Side-chain replacements in a nanobody modelled against flagellar FliJ

The starting design, a nanobody (VHH), sat against a largely helical surface of the flagellar protein FliJ. Its CDR2 and CDR3 loops made most of the contacts, helped by the framework. All structures and binding outcomes here were computed, and none was tested by experiment.

Target sequence: MKYTQKQIDKFNRQKYITELEKISKNLFRMLRDENVCSQSFMVKFEELKKKFDTKEVVQLDSEYHQELKVYIERLYTQTCAVELFSDKALNDIRDAEMSNLNRLQKLKNATSYKKDKHKSKHKHEDWG

Starting nanobody: EVQLVESGGGLVQPGGSLRLSCAASGRTSGIYVAGWFRQAPGQEREFVALILWNEGFTDYSDSAKGRFTISRDNAKNTVYLQMNSLKPEDTGVYFCAARSYSGGFKNYWGQGTQVTVSS

In silico complex, binder last:
Amino acid sequence: MKYTQKQIDKFNRQKYITELEKISKNLFRMLRDENVCSQSFMVKFEELKKKFDTKEVVQLDSEYHQELKVYIERLYTQTCAVELFSDKALNDIRDAEMSNLNRLQKLKNATSYKKDKHKSKHKHEDWG
Amino acid sequence: EVQLVESGGGLVQPGGSLRLSCAASGRTSGIYVAGWFRQAPGQEREFVALILWNEGFTDYSDSAKGRFTISRDNAKNTVYLQMNSLKPEDTGVYFCAARSYSGGFKNYWGQGTQVTVSS
């Protein structure tokens, strides 16, 4: 038995969202952990970014996932501004980004609540 | 390794336009993001625009939004920065930058091209 195109598209969407959430979870943990140095941060970020970038790009319907993708790409561009990403640069990011991390967590909770509560209108296209 | 060569800089009047080009050569298959940065005399290098090589996602600094457009031509391995409505504060050296997975995670920078906006 082979998969339909609809089933393949659903699998690809879930894989993309899974990797998006994985990279964001790891980044947020490292930003909150003051013991993570810039070298360790970048080694892990580059590894996660490379794996994420191998996934087929999908349309993201969830505001949370749309905001996550934009945030990750913006954060990544900040690491491109210097030849060597320093501890100072990482701490500057931490100082600037705590309100964004809190905002994204609240958006995650709201998206999960909406997903679990009721989605009767679009039962197969609405993934949060 | 990757070589980046910028071109298209010059002297232009306020309100004018320039199109910068950044040609990538060498092991370009590993490039996954490219962008433009600029540096005015006495200032640190600042982000202007980026583009993801395969996905086409773009982002701009606040000063560039609405005036500058980054784009790419994958067949030519070239990234462009279309700069419209130029202002004197846009004056500086514009650097192309790229990141690559080839040979480990490495950043590459071009030599820069001068953009001068003055009457």

Residues are numbered sequentially along each chain, not by an antibody scheme. Nanobody E55 and D59 formed salt bridges with target K69 and R74, while nanobody L52, F57, R99 and F105 rested on target E73, V70, Y76 and K50, respectively. Framework residues F37 and W109 lay against target A81. Each variant was built from and compared with the best design so far, called the template. All replacements were in the nanobody.

The first variant carried L50→S in CDR2, where the leucine had grazed target E73 and T77. It was expected to be a much weaker binder. No reliable pose emerged, and such light contacts did not explain so large a loss.

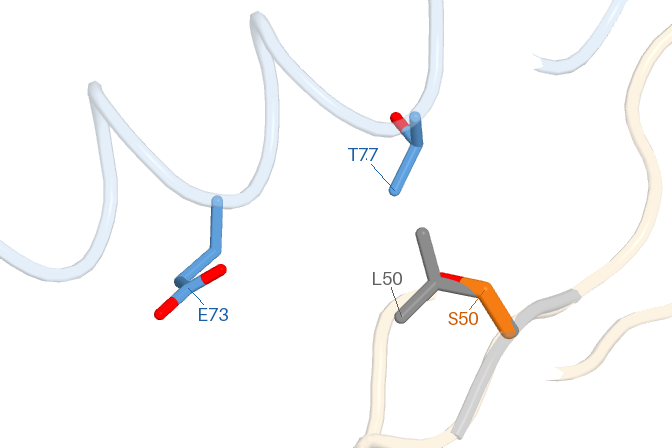
L50→S near target E73 and T77, overlaid on the template's pose, with the old side chain gray, the new one orange and target residues blue. Only one of the repeated predictions is pictured each time, with dashes for its possible hydrogen bonds; some don't hold up in repeat predictions, and the text doesn't count them.

E55→K in CDR2 was paired with Y101→D in CDR3. The glutamate had bridged to target K69, and the tyrosine had brushed target D53. This variant was expected to bind more weakly and had no dependable pose. Each replacement put a like charge near a former partner, so either may have caused repulsion.

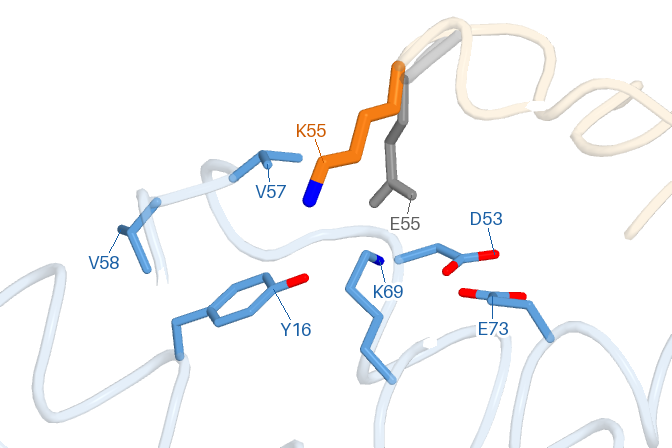
E55→K near target D53, K69 and E73, overlaid on the template's pose.

R99→A shortened the CDR3 arginine that lay on target Y76. A weaker binder was expected, and its placement was uncertain. Alanine probably could not cover the aromatic ring as the long arginine had.

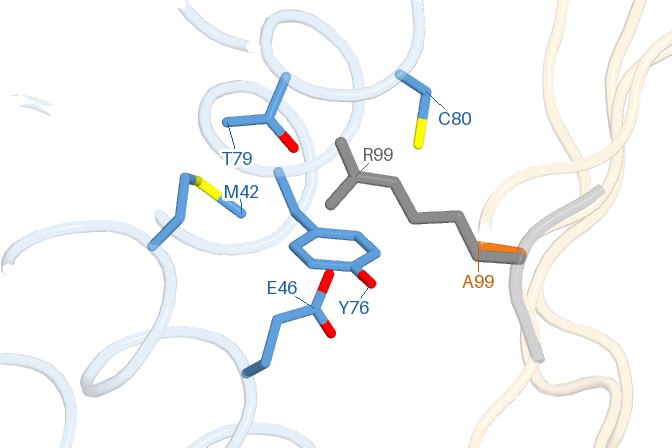
R99→A near target E46, Y76 and C80, overlaid on the template's pose.

L52→F enlarged the CDR2 leucine resting on target E73. The result was expected to be a weaker binder, with no trustworthy pose. A rigid ring may have fitted the helix surface less well than leucine.

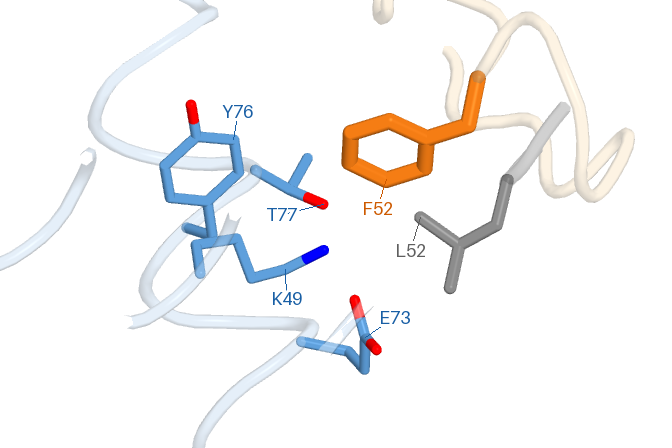
L52→F near target E73, Y76 and T77.

The next variant combined D59→E in CDR2 with R99→Y and F105→Y in CDR3, at positions that had contacted target R74, Y76 and K50, respectively. Binding was expected to weaken, and the complex could not be modelled with confidence. Even the modest changes, a longer acid and an added hydroxyl, could have contributed alongside the loss of arginine.

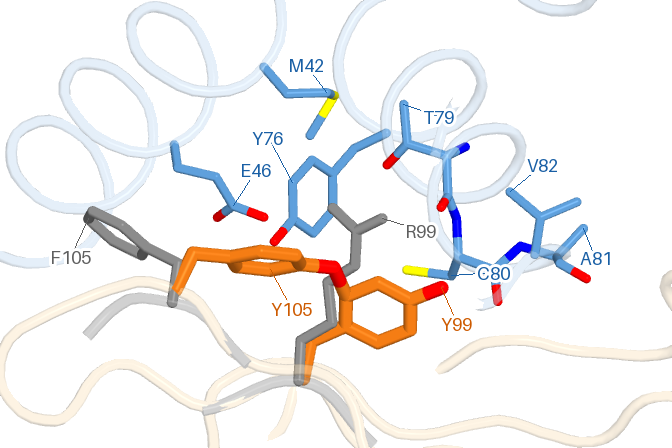
R99→Y and F105→Y near target E46, Y76 and C80, overlaid on the template's pose.

D59→S and R99→L replaced the salt-bridge partner of target R74 and the side chain covering target Y76. This too was expected to be a weaker binder, without a settled pose. Both charges were gone, and their effects could not be separated.

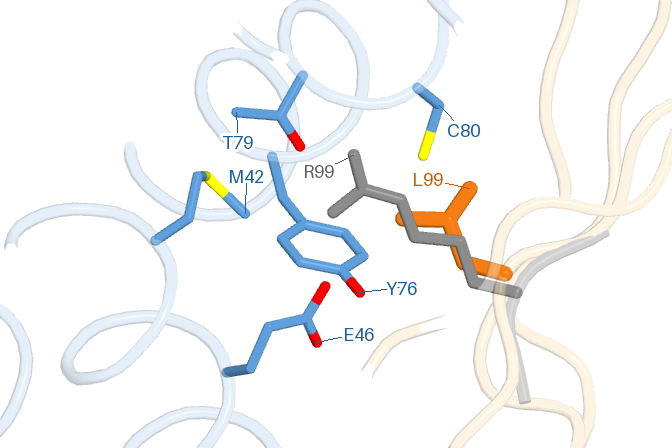
R99→L near target M42, Y76 and C80, overlaid on the template's pose.

L52→R and R99→V altered the residues lying on target E73 and Y76. A much weaker binder was expected, and no credible pose was found. Arginine might have paired with E73, but any such benefit was apparently outweighed by its bulk or by the short valine at 99.

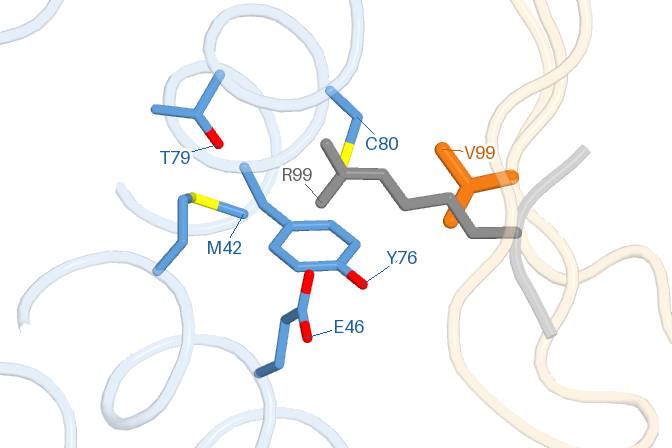
R99→V near target E46, Y76 and C80.

N107→Y changed a CDR3 asparagine that had no consistent contact with the target. The variant was expected to be a much stronger binder. The tyrosine hydrogen-bonded to the backbone of target C80, and the pose shifted. Nanobody V33 and F47 now met target C80 and A81, and framework R45 formed a salt bridge with target E83. The D59 bridge to target R74 was lost, as were the contacts of R99 with target Y76 and W109 with target A81. The longer side chain probably anchored a better overall seating. This variant became the template.

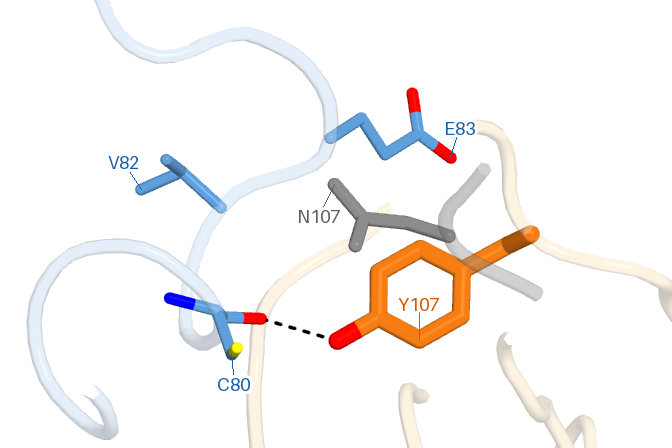
N107→Y near target C80, V82 and E83.

L50→S was then combined with E55→S in CDR2. In the shifted pose, L50 covered target T77, C80 and A81, while E55 bridged to target K69 but lay close to the acidic target residues D53 and E73. The pair was expected to give a weaker binder. S55 hydrogen-bonded to E73, but S50 only grazed T77, and R99 lost a salt bridge with target E46. Lost packing and charge pairing may have outweighed the relief from repulsion.

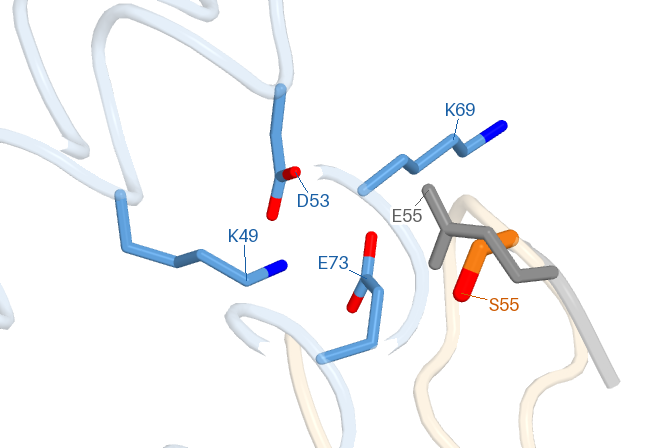
E55→S near target K49, D53, K69 and E73.

Another variant joined E55→S, at that same site of mixed charge, with W53→L, at a CDR2 position with no regular target contact. It was expected to bind about as well as the template, which was kept. L53 stayed clear of the target, S55 brushed target E73, and nanobody N54 gained a hydrogen bond to target D53. Losing both attraction and repulsion at 55 may have roughly balanced out.

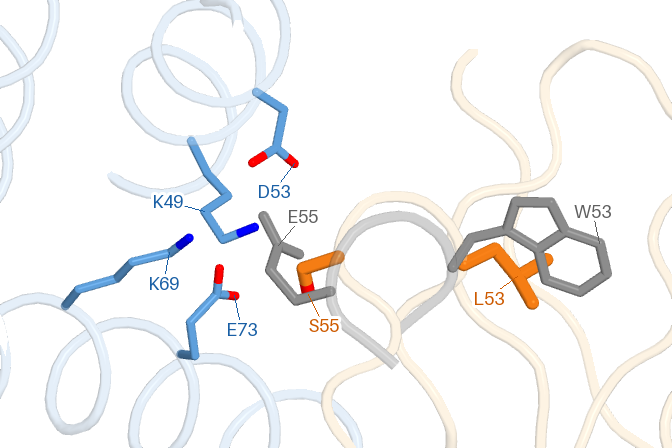
E55→S and W53→L near target D53, K69 and E73.

Y32→F in CDR1 accompanied R99→N and Y101→K. Y32 had hydrogen-bonded to target E46 and rested on target Y76, R99 had bridged to E46, and Y101 had lain on target K50. A weaker binder was expected. It took a different pose, in which F32 and N99 made only glancing contacts and K101 made no lasting one. Removing the hydroxyl and the charge that held E46 plausibly loosened the original seating.

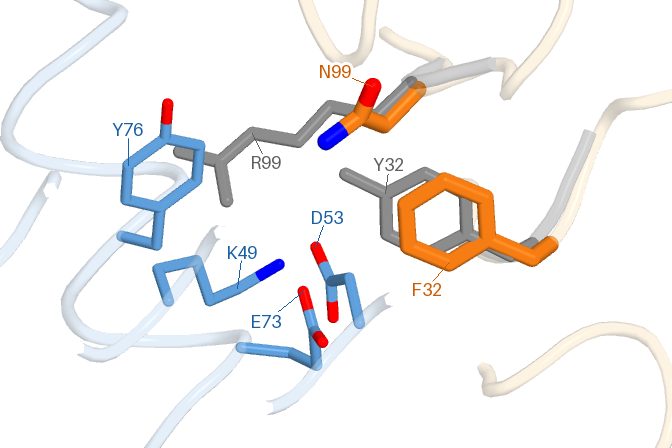
R99→N and Y32→F near target K49, D53, E73 and Y76, with the template laid onto the variant's pose.

R99→W and Y107→F replaced the partners of target E46 and the target C80 backbone. The variant was expected to be a far weaker binder and could not be placed reliably. Phenylalanine lacked the hydrogen-bonding hydroxyl, and tryptophan could not form a salt bridge, so either loss may have mattered.

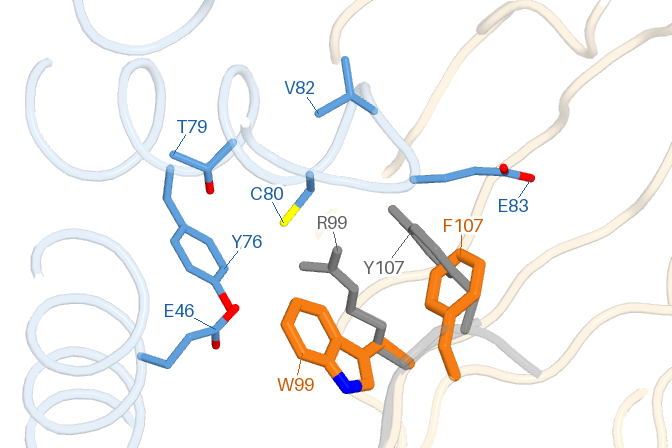
R99→W and Y107→F near target E46, C80 and E83, overlaid on the template's pose.

L50→S was next combined with G104→S and K106→S in CDR3. The leucine had covered target T77, C80 and A81, whereas the other two had no stable target contacts. A stronger binder was expected, and all three replacements entered the template. S50 lightly touched T77 and C80, S104 brushed target E46, and S106 remained out of contact. R99 gained a hydrogen bond to the target T79 backbone, while Y32 moved from target Y76 to K49 and F37 from A81 to E83. Since S50 had appeared in weaker variants, the CDR3 serines may have helped by adjusting the loop, though no variant isolated them.

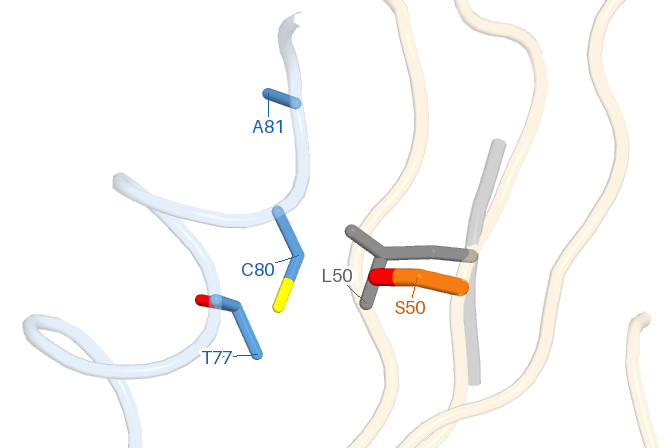
L50→S near target T77, C80 and A81.

S50→H, E55→D and F57→L were made together in CDR2. S50 had grazed target T77 and C80, E55 now bridged to target K49 while still near the acids, and F57 spanned target V70, E73, R74 and T77. Binding was expected to be much weaker. H50 packed against target T77, C80 and A81, but D55 lost the bridge while staying near E73, and L57 reached only E73. Uncompensated repulsion and reduced coverage of the helix were plausible causes.

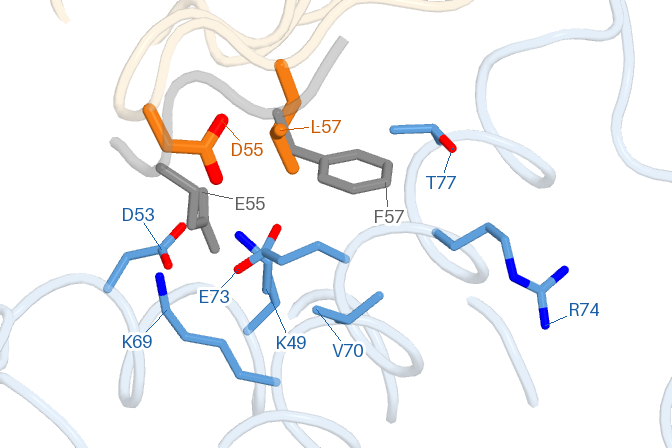
E55→D and F57→L near target K49, V70, E73, R74 and T77.

F57→Y, Y101→L and S102→N came next. F57 covered the helix from target V70 to T77, Y101 lay along target K49, K50 and D53 and hydrogen-bonded to D53, and S102 in CDR3 skimmed target E46. A much weaker binder was expected, with no convincing pose. Leucine could not keep the hydrogen bond, although the added hydroxyl at 57 or the larger residue at 102 may also have interfered.

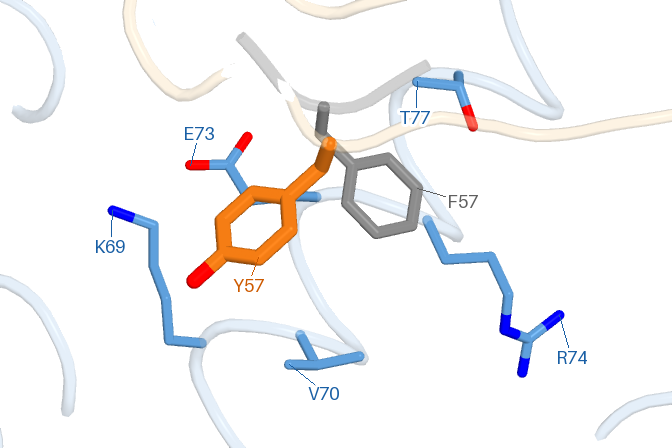
F57→Y near target V70, E73, R74 and T77.

V33→N in CDR1 was combined with S50→W and E55→W. V33 had rested on target C80, S50 had grazed that area, and E55 had bridged to target K49. The combination was expected to be a weaker binder. W50 packed against target T77 and C80, and W55 against target K69, V70 and E73. However, N33 made only faint contact, Y32 lost its packing on target E46 and K49, and L52 left T77. The large rings may have displaced their neighbours, and polar asparagine probably suited C80 less than valine did.

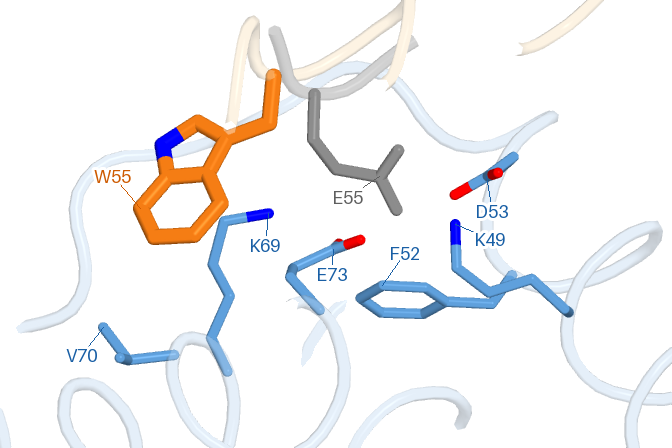
E55→W near target K69, V70 and E73.

L52→R and N54→R placed arginines in CDR2, where L52 had covered target E73, Y76 and T77, and N54 had skimmed target D53, K55 and V57. The variant was expected to be a much weaker binder, and its pose was unresolved. Despite the nearby acids, long cationic side chains may have crowded the site or been repelled by target lysines.

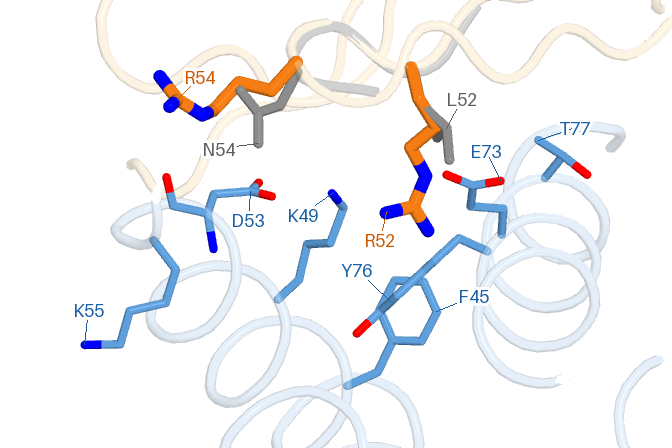
L52→R and N54→R near target K49, D53, K55 and E73, overlaid on the template's pose.

W53→L and E55→S were applied again, now to the template carrying S50, S104 and S106. W53 still had no regular contact, and E55 bridged to target K49 close to target D53 and E73. This time a stronger binder was expected, and both replacements were kept. L53 remained off the target, while S55 hydrogen-bonded to E73 and N54 to D53. R99 gained packing on target C80 as Y107 lost it, and F105 moved from target V43 to F41. A neutral hydroxyl probably suited the acidic patch, but the pair's earlier neutral result indicated that the benefit depended on the surrounding residues.

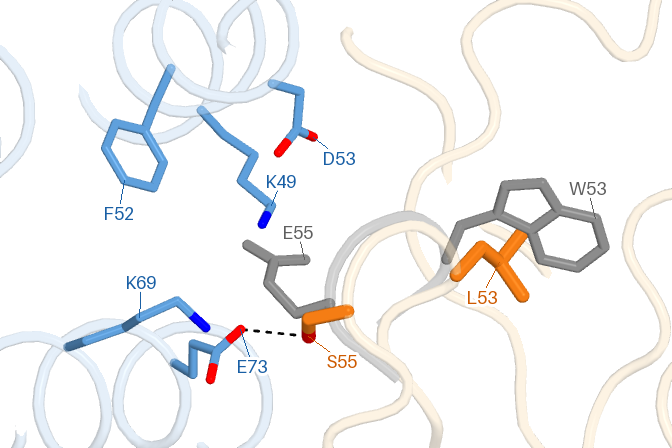
E55→S and W53→L near target K49, D53 and E73.

This variant was the best design overall, carrying L50→S, W53→L, E55→S, G104→S, K106→S and N107→Y. It had a confidently modelled interface and was expected to be a much stronger binder than the starting design.

Final nanobody: EVQLVESGGGLVQPGGSLRLSCAASGRTSGIYVAGWFRQAPGQEREFVASILLNSGFTDYSDSAKGRFTISRDNAKNTVYLQMNSLKPEDTGVYFCAARSYSGSFSYYWGQGTQVTVSS

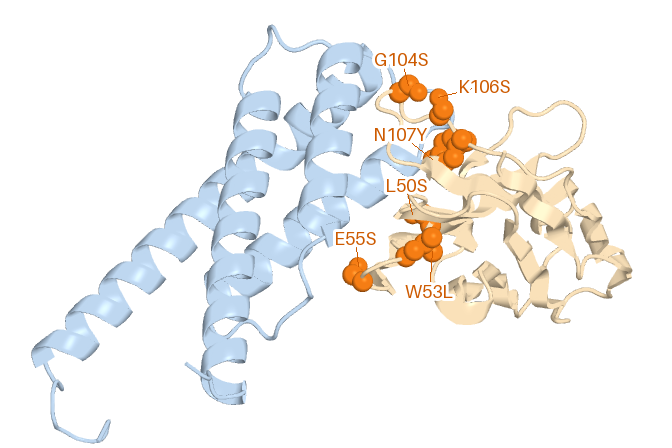
The final complex, with the target pale blue, the nanobody pale orange and side chains that differ from the start as orange spheres.

The predictions favored a nanobody that gripped the target from T79 to E83. Tyrosine at 107, the only replacement to help on its own, reached the target C80 backbone. Arginine at 99 hydrogen-bonded to target T79, nonpolar V33 and F47 covered C80, and framework R45 paired with E83, alongside F37 and W109. On the neighbouring surface, F105 lay among the hydrophobic target residues F41, M42, F45 and F85. Tyrosines at 32 and 101 combined packing on target lysines with hydrogen bonds to target E46 and D53, and the backbone of S102 and G103 also bonded to E46. In CDR2, the models favored leucine at 52 and phenylalanine at 57 along the target helix from E73 to T77, with small, neutral hydrogen-bonders at 54 and 55 facing target D53 and E73. Serine at 50 appeared in an improved design only together with the CDR3 serines.

The predictions argued against replacing R99 or enlarging L52. With less certainty, because these changes came in combinations, they also disfavored losing the tyrosines at 32, 101 and 107, altering F57, and putting bulky residues at 50 or lysine, aspartate or tryptophan at 55.